# Fitting an antibody to a peptidase inhibitor family I36 protein

The target is a peptidase inhibitor family I36 protein from Actinomycetes, possibly just one domain of it. The site consists mostly of loops rich in glycine and serine, with a few residues from neighboring strands. The binder is an antibody Fv, made of paired heavy and light variable domains.

Target sequence: MRKIRTALAVAVGTAAAIVTLPGTSATAATTAWGSCVQGSVCFYTGSNGTGSVCAWSGADPDWTQGTSKCSWSQTKNVKSVWNRGTSSGYTGVAYYQWKDYTTRKGCTPQGGRGNLAGTYMLKSHRWVDGNCG

Starting Fv: VH: QVQLVQSGAEVKKPGASVKVSCKASGYIFKYNAVHWVRQAPGQGLEWMGNIFTLYGATNYAEKFKNRVTMTRDTSISTAYMELSRLRSDDTAVYYCARVDLVARMVYWGQGTLVTVSS VL: DIVMTQSPLSLPVTPGEPASISCRSSQNLSLNEGENLLEWYLQKPGQSPQLLIYKASNRASGVPDRFSGSGSGTDFTLKISRVEAEDVGVYYCFQNVQAPYTFGQGTKVEIK

Modelled complex:
Amino acid sequence: MRKIRTALAVAVGTAAAIVTLPGTSATAATTAWGSCVQGSVCFYTGSNGTGSVCAWSGADPDWTQGTSKCSWSQTKNVKSVWNRGTSSGYTGVAYYQWKDYTTRKGCTPQGGRGNLAGTYMLKSHRWVDGNCG
Amino acid sequence: QVQLVQSGAEVKKPGASVKVSCKASGYIFKYNAVHWVRQAPGQGLEWMGNIFTLYGATNYAEKFKNRVTMTRDTSISTAYMELSRLRSDDTAVYYCARVDLVARMVYWGQGTLVTVSS
Amino acid sequence: DIVMTQSPLSLPVTPGEPASISCRSSQNLSLNEGENLLEWYLQKPGQSPQLLIYKASNRASGVPDRFSGSGSGTDFTLKISRVEAEDVGVYYCFQNVQAPYTFGQGTKVEIK
């Protein structure tokens, strides 16, 4: 059995404190899976809920348009997802390579989170009520 | 056919806790949610919270958040709701409701009367 | 919290005649465009609730076709095309879009 303990890490991105001054050894720890509000789905560019994040409380047929734009959706891939959806009307969130729910790349069940099998550039998502595997 | 059987009626003193069980018979759709809903005498339905049984993720109404715990044991197809620091206005029938999106059904338990009195 | 407001709260009916119950929500009830997470439940006297309608307009399994749901956004209606004696009880609308999930006040349907 391999024990992997996360060593003290300096995360680039949304860290609460970034220390670059000489003579200090304080290391800001970035909390993985941050910025994901209950009821939302959150997509991250890094593994394990790290990197840049875009979040939605509903479906979005085109991440590059509308009032809920994802600023990096045309330049960065998604690596991890946290589905904090709470509705029992759906089994999970499906996410798609293209706008308008075209070419499903995966589905994350309600309350689930984790890394995608690959890294995908995504353009749409919606909740689904069928199989989410 | 799925049936939900809840634990029996309970009489409690103020300040006590109660744990209501909800056991399913038959097939359980793995992406299911279990709601807990209560109904005080002569009143309407009040949602308390839910649990998604696959990962155990819980969502509580703010009114109950500090007093309620919802759990499940998938090995015996049973969901639980525990309510602590009971008071007289917690007297109600407590229902579990399990959602099956494939069957297009919501299965309800028979209800558990919890009476809180001095 | 999303407030669900039913009208009327009491609905005496004559068997064989239609009935209509209104439910209004304080917010839009969709996560997916065009899918309204509005449910209708019937609680018959002395019984647990039972699902009639899900996603505003879909009948649950085993529900007779005299029951229909309609509406979108914030305004929803349950209709019974021809009321039967077994349809008496309290009808609740329920939003399943945003926690905390909420019921309407209930509409008591009874034979007059």

All structures and binding effects here are computed, not measured. Antibody residues carry H: for the heavy chain or L: for the light chain, and target residues have no prefix. Numbering runs sequentially along each chain instead of following an antibody scheme. Each design is compared with the parent sequence, meaning the best one so far, and its mutations carry forward only if it improves on that parent.

## The light chain around Y90 and the heavy chain along T86–S88

Design 1, H:F29L/L:L31K, is predicted to weaken the association relative to the parent sequence. L:L31, in CDR-L1, rests against G58, Y90 and W127 and shares a backbone hydrogen bond with A59. Lysine keeps all but the G58 contact and adds hydrogen bonds to the G39 and S57 backbones, while H:R104 gains a salt bridge to D129. Neither residue at H:29 touches the target steadily. The contacts do not explain the decline.

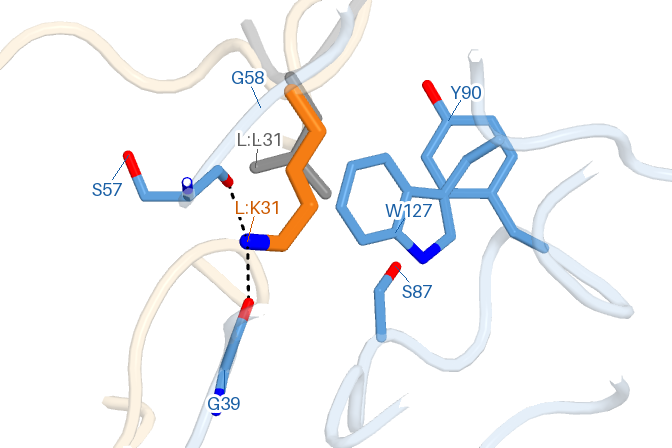
L:L31K near G39, S57, Y90 and W127, with the old side chain gray, the new one orange and target residues blue. Here and below, any dashes link polar atoms that lie close in one sampled model; the text goes by what most predictions agree on, which may be fewer bonds.

Design 2 makes the change L:N32Q/L:N96S, and the modelled hold on the target is much looser. The longer glutamine at L:32 keeps its packing but loses the hydrogen bond to Y90. The shorter serine at L:96 loses the side-chain bonds to S87 and S88, leaving only its backbone bond to S87. Both swaps preserve polarity, so the trouble may be one of reach.

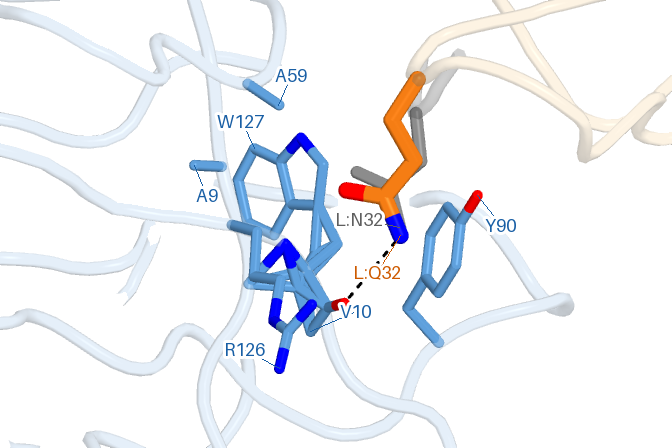
L:N32Q near A59, Y90 and W127, with the old binder laid onto the new pose.

Design 3, H:F52Y/H:L101K, appears to compromise predicted binding. H:F52 lies against T86, S87, S88 and Q110, whereas tyrosine only grazes S87 and Q110. Lysine at H:101 trades leucine's contacts with G89, Y90 and D129 for T91 and a hydrogen bond to the S88 backbone. The antibody shifts, and H:Y31 comes away from T91, P109 and C132.

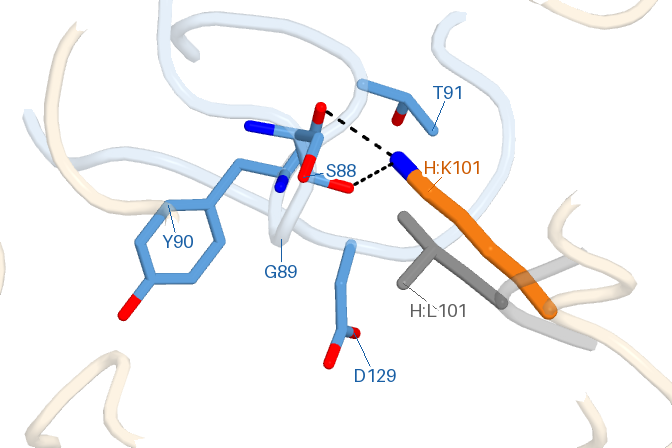
H:L101K beside S88, G89, Y90, T91 and D129.

Compared with the parent sequence, design 4, H:F52Y/L:L31V, greatly weakens the computed association. No reliable pose emerges, so the new contacts are unknown. Tyrosine's hydroxyl may fit poorly near T86–S88, and valine may be too short to match leucine against Y90 and W127.

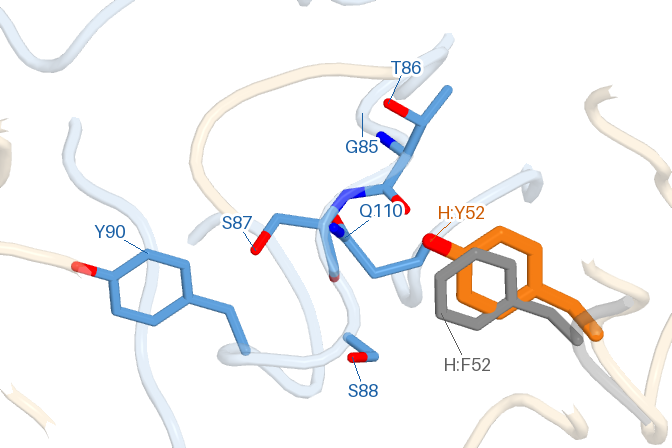
H:F52Y laid onto the earlier pose, near T86, S87, S88 and Q110.

Design 5 introduces L:N32Y/L:L37F, and the expected hold is far looser. Tyrosine at L:32 touches just G58, giving up asparagine's packing and its hydrogen bonds to Y90 and the W127 backbone. Phenylalanine at L:37 keeps leucine's Y90 contact and adds G89, but the pose moves. Two new rings may be more than the space around Y90 can take.

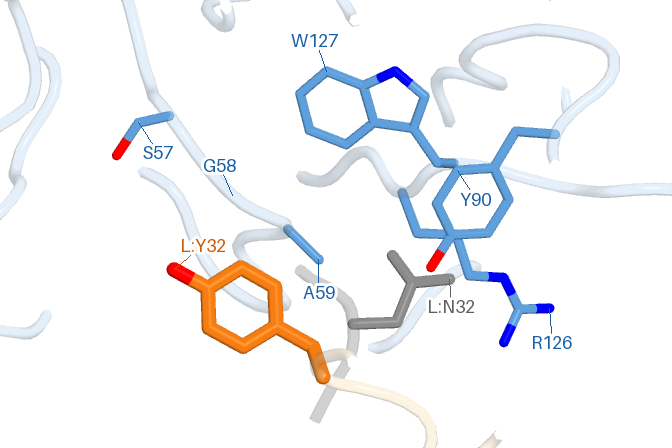
L:N32Y with G58, A59, Y90 and W127.

## CDR-H2 and the light-chain loops

Design 6, H:F29S/H:A57V, appears to boost predicted binding and becomes the parent sequence. Alanine at H:57 only brushes G111, while the larger valine settles against it. Glycine leaves its backbone accessible, which plausibly suits a small nonpolar neighbor. H:29 still makes no steady contact, though an indirect effect is possible. Elsewhere, the H:R104 salt bridge to D129 forms and some heavy-chain contacts with T86 and S88 drop away.

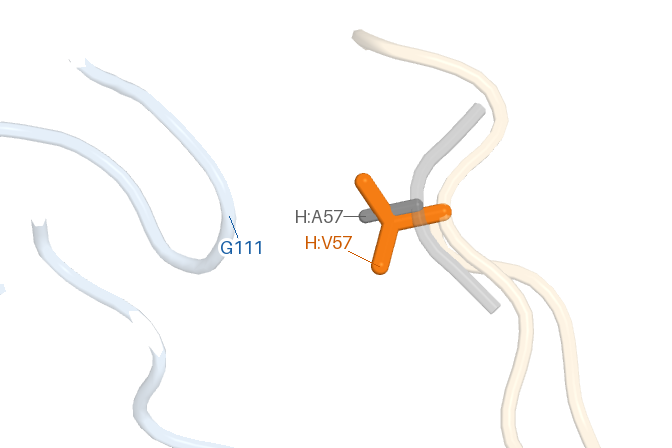
H:A57V next to G111.

Against this new parent, design 7, L:N32Y/L:V97N, is predicted to weaken the association sharply. L:97 skims S87 both before and after. Tyrosine at L:32 again loses the hydrogen bonds to Y90 and W127, and neighboring L:L31 loses its backbone bond to A59. That makes L:32 the likelier cause, although it is not changed alone.

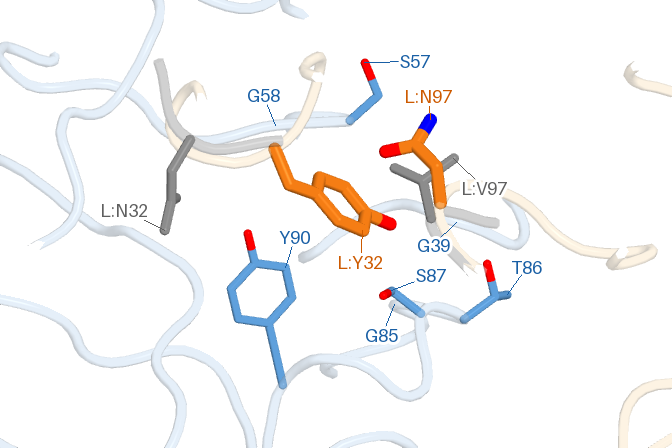
L:N32Y/L:V97N near G58, S87 and Y90, with the old binder laid onto the new pose.

Design 8 pairs the mutations H:F52Y/L:L31N, and the computed hold is much looser. There is no dependable pose to inspect. In the parent, both side chains supply nonpolar packing, H:F52 on T86–S88 and Q110, and L:L31 on Y90 and W127. More polar replacements may serve these surfaces poorly.

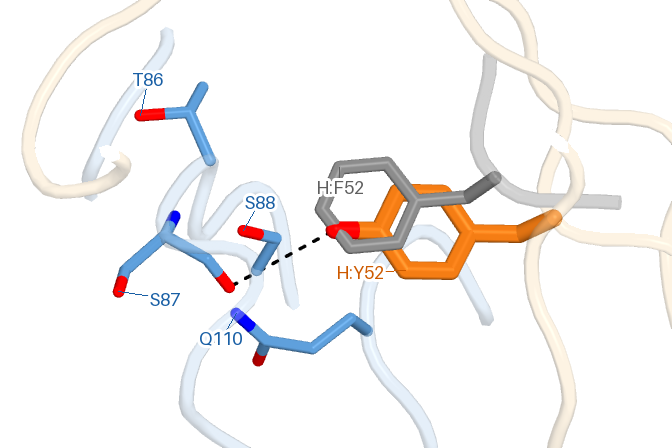
H:F52Y with T86, S87, S88 and Q110.

## CDR-H3 and the light chain around S88–Y90

Design 9, H:V102L/L:Y101E, appears to improve binding in the prediction, and both mutations carry forward. Tyrosine at L:101 leans on T86 and S88 and bonds to their backbones. Glutamate instead bonds to both the backbone and side chain of S88, a natural role for a carboxylate. H:102 moves its faint contacts from G130 and N131 to G89 and D129.

The surrounding CDR-H3 contacts change too. H:A103 meets G89 and Y90, H:L101 leaves Y90 and T91 for a backbone bond with G130, and H:R104 loses its salt bridge. Neither mutation can take sole credit.

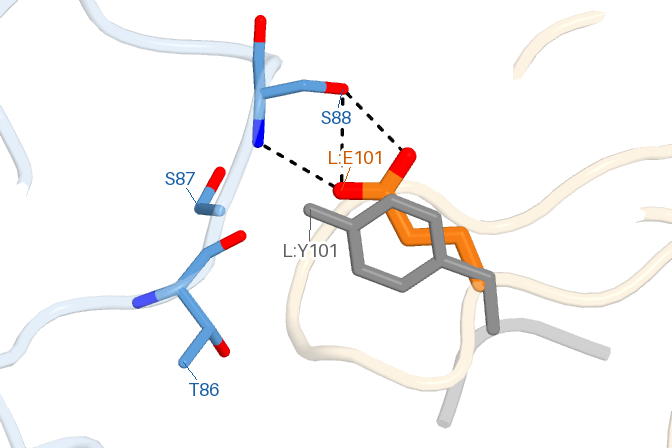
L:Y101E beside T86, S87 and S88.

Relative to that parent, design 10, H:L101M/L:L31S, greatly weakens the modelled association. Methionine loses the G130 contacts and only just reaches T91 and N131. Serine at L:31 still touches Y90 and bonds to D129, but lets go of A59 and W127. The pose shifts, and H:H35 loses its hydrogen bond to S88. Leucine's bulk at L:31 may help keep the antibody seated.

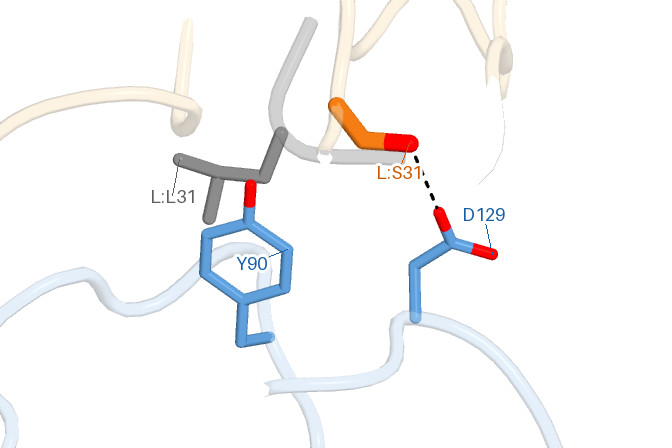
L:L31S near Y90 and D129, with the old binder laid onto the new pose.

Design 11 brings in H:A103S/L:L37E, and the predicted hold is far looser. The complex cannot be placed with confidence. Both original side chains sit against Y90, so a reasonable guess is that a hydroxyl and a negative charge are poor substitutes for nonpolar cover on that ring.

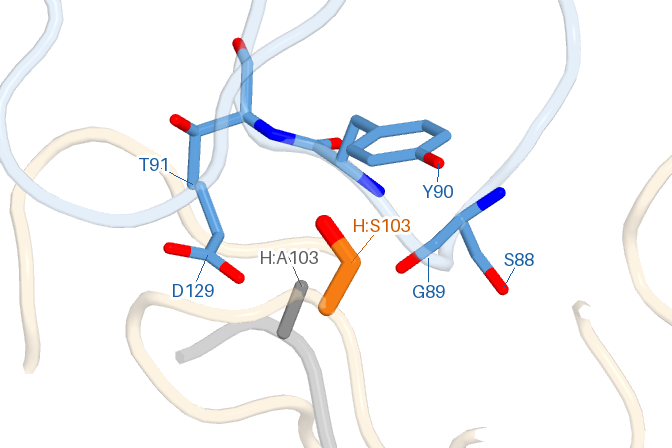
H:A103S laid onto the earlier pose, near G89, Y90 and D129.

Design 12, H:L102V/L:E33P, appears to boost computed binding and becomes the parent sequence. H:102 returns to its original valine, lightly touching D129, G130 and N131. Glutamate at L:33 has no steady contact, while proline brushes A59 and might stiffen CDR-L1. The bigger changes are indirect: H:L101 takes over from H:A103 against G89 and Y90, and H:R104 regains its salt bridge to D129.

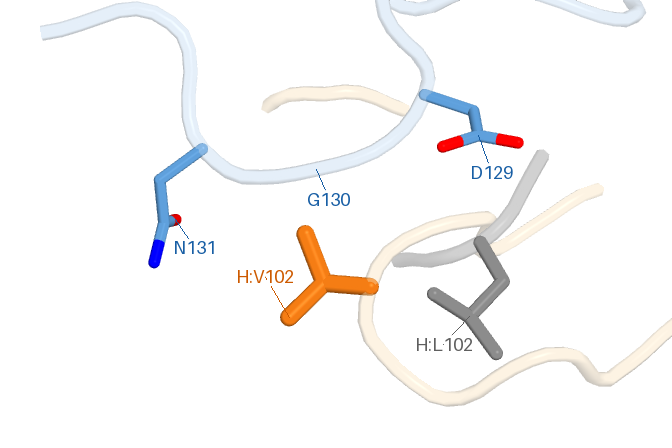
H:L102V beside D129, G130 and N131.

## The CDR3 loops at S88 and D129

Design 13, L:P33E/L:E101N, leaves the predicted association about the same, so the parent stays. Asparagine at L:101 keeps the hydrogen bond to the S88 side chain but not the one to its backbone. L:33 swaps a glancing contact with A59 for one with M1. Unless the mutations offset each other, neither the proline nor the charge at L:101 seems essential.

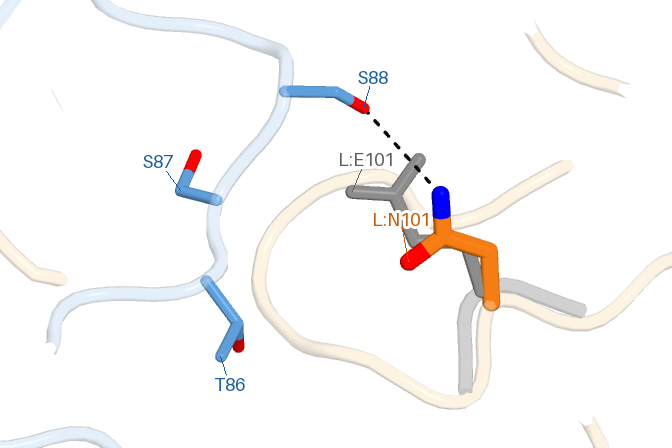
L:E101N with T86, S87 and S88.

Design 14 makes the change H:V102T/H:R104G, and the modelled hold is looser. Threonine, like valine, hardly reaches the target. Glycine removes arginine's packing and salt bridge with D129, and H:L101 slips off G89 and Y90. The lost charge pair is a plausible cause, as is a more flexible loop.

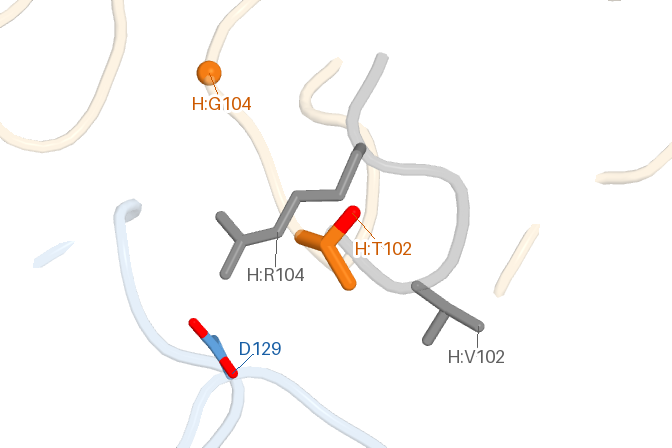
H:V102T/H:R104G near D129, with the old binder laid onto the new pose.

Design 15, L:S30V/L:E101L, appears roughly neutral for predicted binding and is not kept. L:30 has no steady contact either way. Leucine at L:101 gives up the S88 hydrogen bonds and merely grazes T86. New contacts may compensate, as H:N50 bonds to the T86 backbone, H:V99 meets S88 and L:N32 packs against Y90.

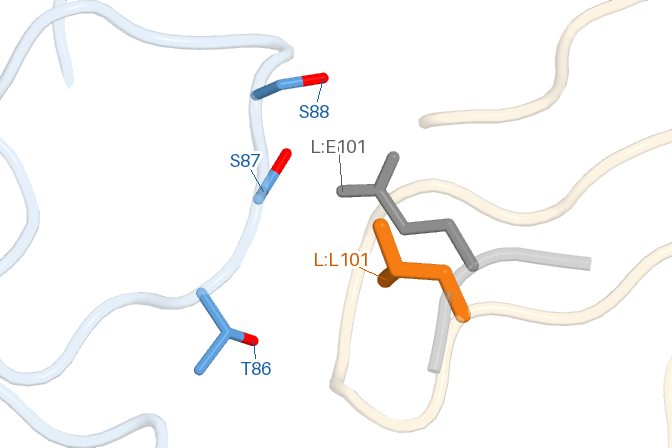
L:E101L with T86, S87 and S88.

Design 16, H:L101I/L:V97L, does not appreciably alter the expected association, and the parent is retained. Isoleucine keeps leucine's contacts with Y90 and T91, dropping G89 and adding S88 and D129. L:97 remains at the fringe of S87. Both positions seem to accept a similar nonpolar side chain.

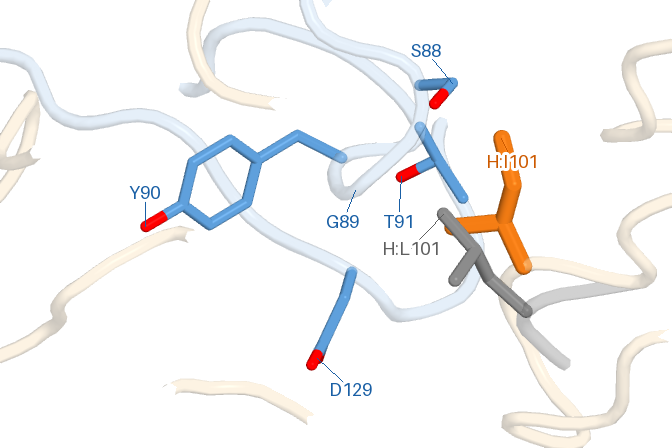
H:L101I among S88, G89, Y90, T91 and D129.

## The whole interface

The best overall is design 12, which is predicted to bind far better than the start. It carries H:F29S/H:A57V/L:E33P/L:Y101E, with H:102 back at valine.

Final Fv: VH: QVQLVQSGAEVKKPGASVKVSCKASGYISKYNAVHWVRQAPGQGLEWMGNIFTLYGVTNYAEKFKNRVTMTRDTSISTAYMELSRLRSDDTAVYYCARVDLVARMVYWGQGTLVTVSS VL: DIVMTQSPLSLPVTPGEPASISCRSSQNLSLNPGENLLEWYLQKPGQSPQLLIYKASNRASGVPDRFSGSGSGTDFTLKISRVEAEDVGVYYCFQNVQAPETFGQGTKVEIK

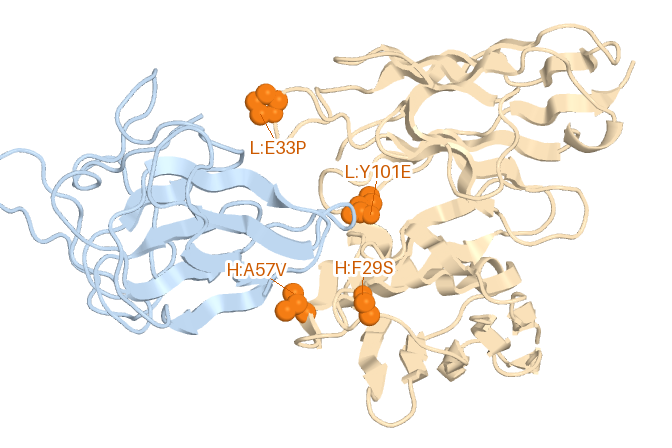
The final complex, with the target pale blue, the binder pale orange and side chains that differ from the start as orange spheres.

The predictions favor a binder that surrounds Y90 with nonpolar side chains and well-placed hydrogen bonds. That means leucine at L:31 and L:37, leucine or isoleucine at H:101, and asparagine at L:32 linking Y90 to the W127 backbone. Nearby, they favor keeping H:R104 opposite D129, although its salt bridge does not track every outcome.

Along T86–S88, the favored designs keep phenylalanine at H:52 and asparagine at L:96. L:101 is more forgiving, with glutamate, asparagine and leucine appearing in designs that fare alike. Valine at H:57 offers a modest nonpolar contact with G111.

The changes to avoid are those found in designs with weaker predicted binding: larger residues at L:32, shorter or polar ones at L:31, phenylalanine or glutamate at L:37, serine at L:96 or H:103, tyrosine at H:52, lysine or methionine at H:101, and glycine at H:104. Because the mutations come in pairs, these warnings are firmest at L:31, L:32 and H:52, where the predicted losses recur with different partners.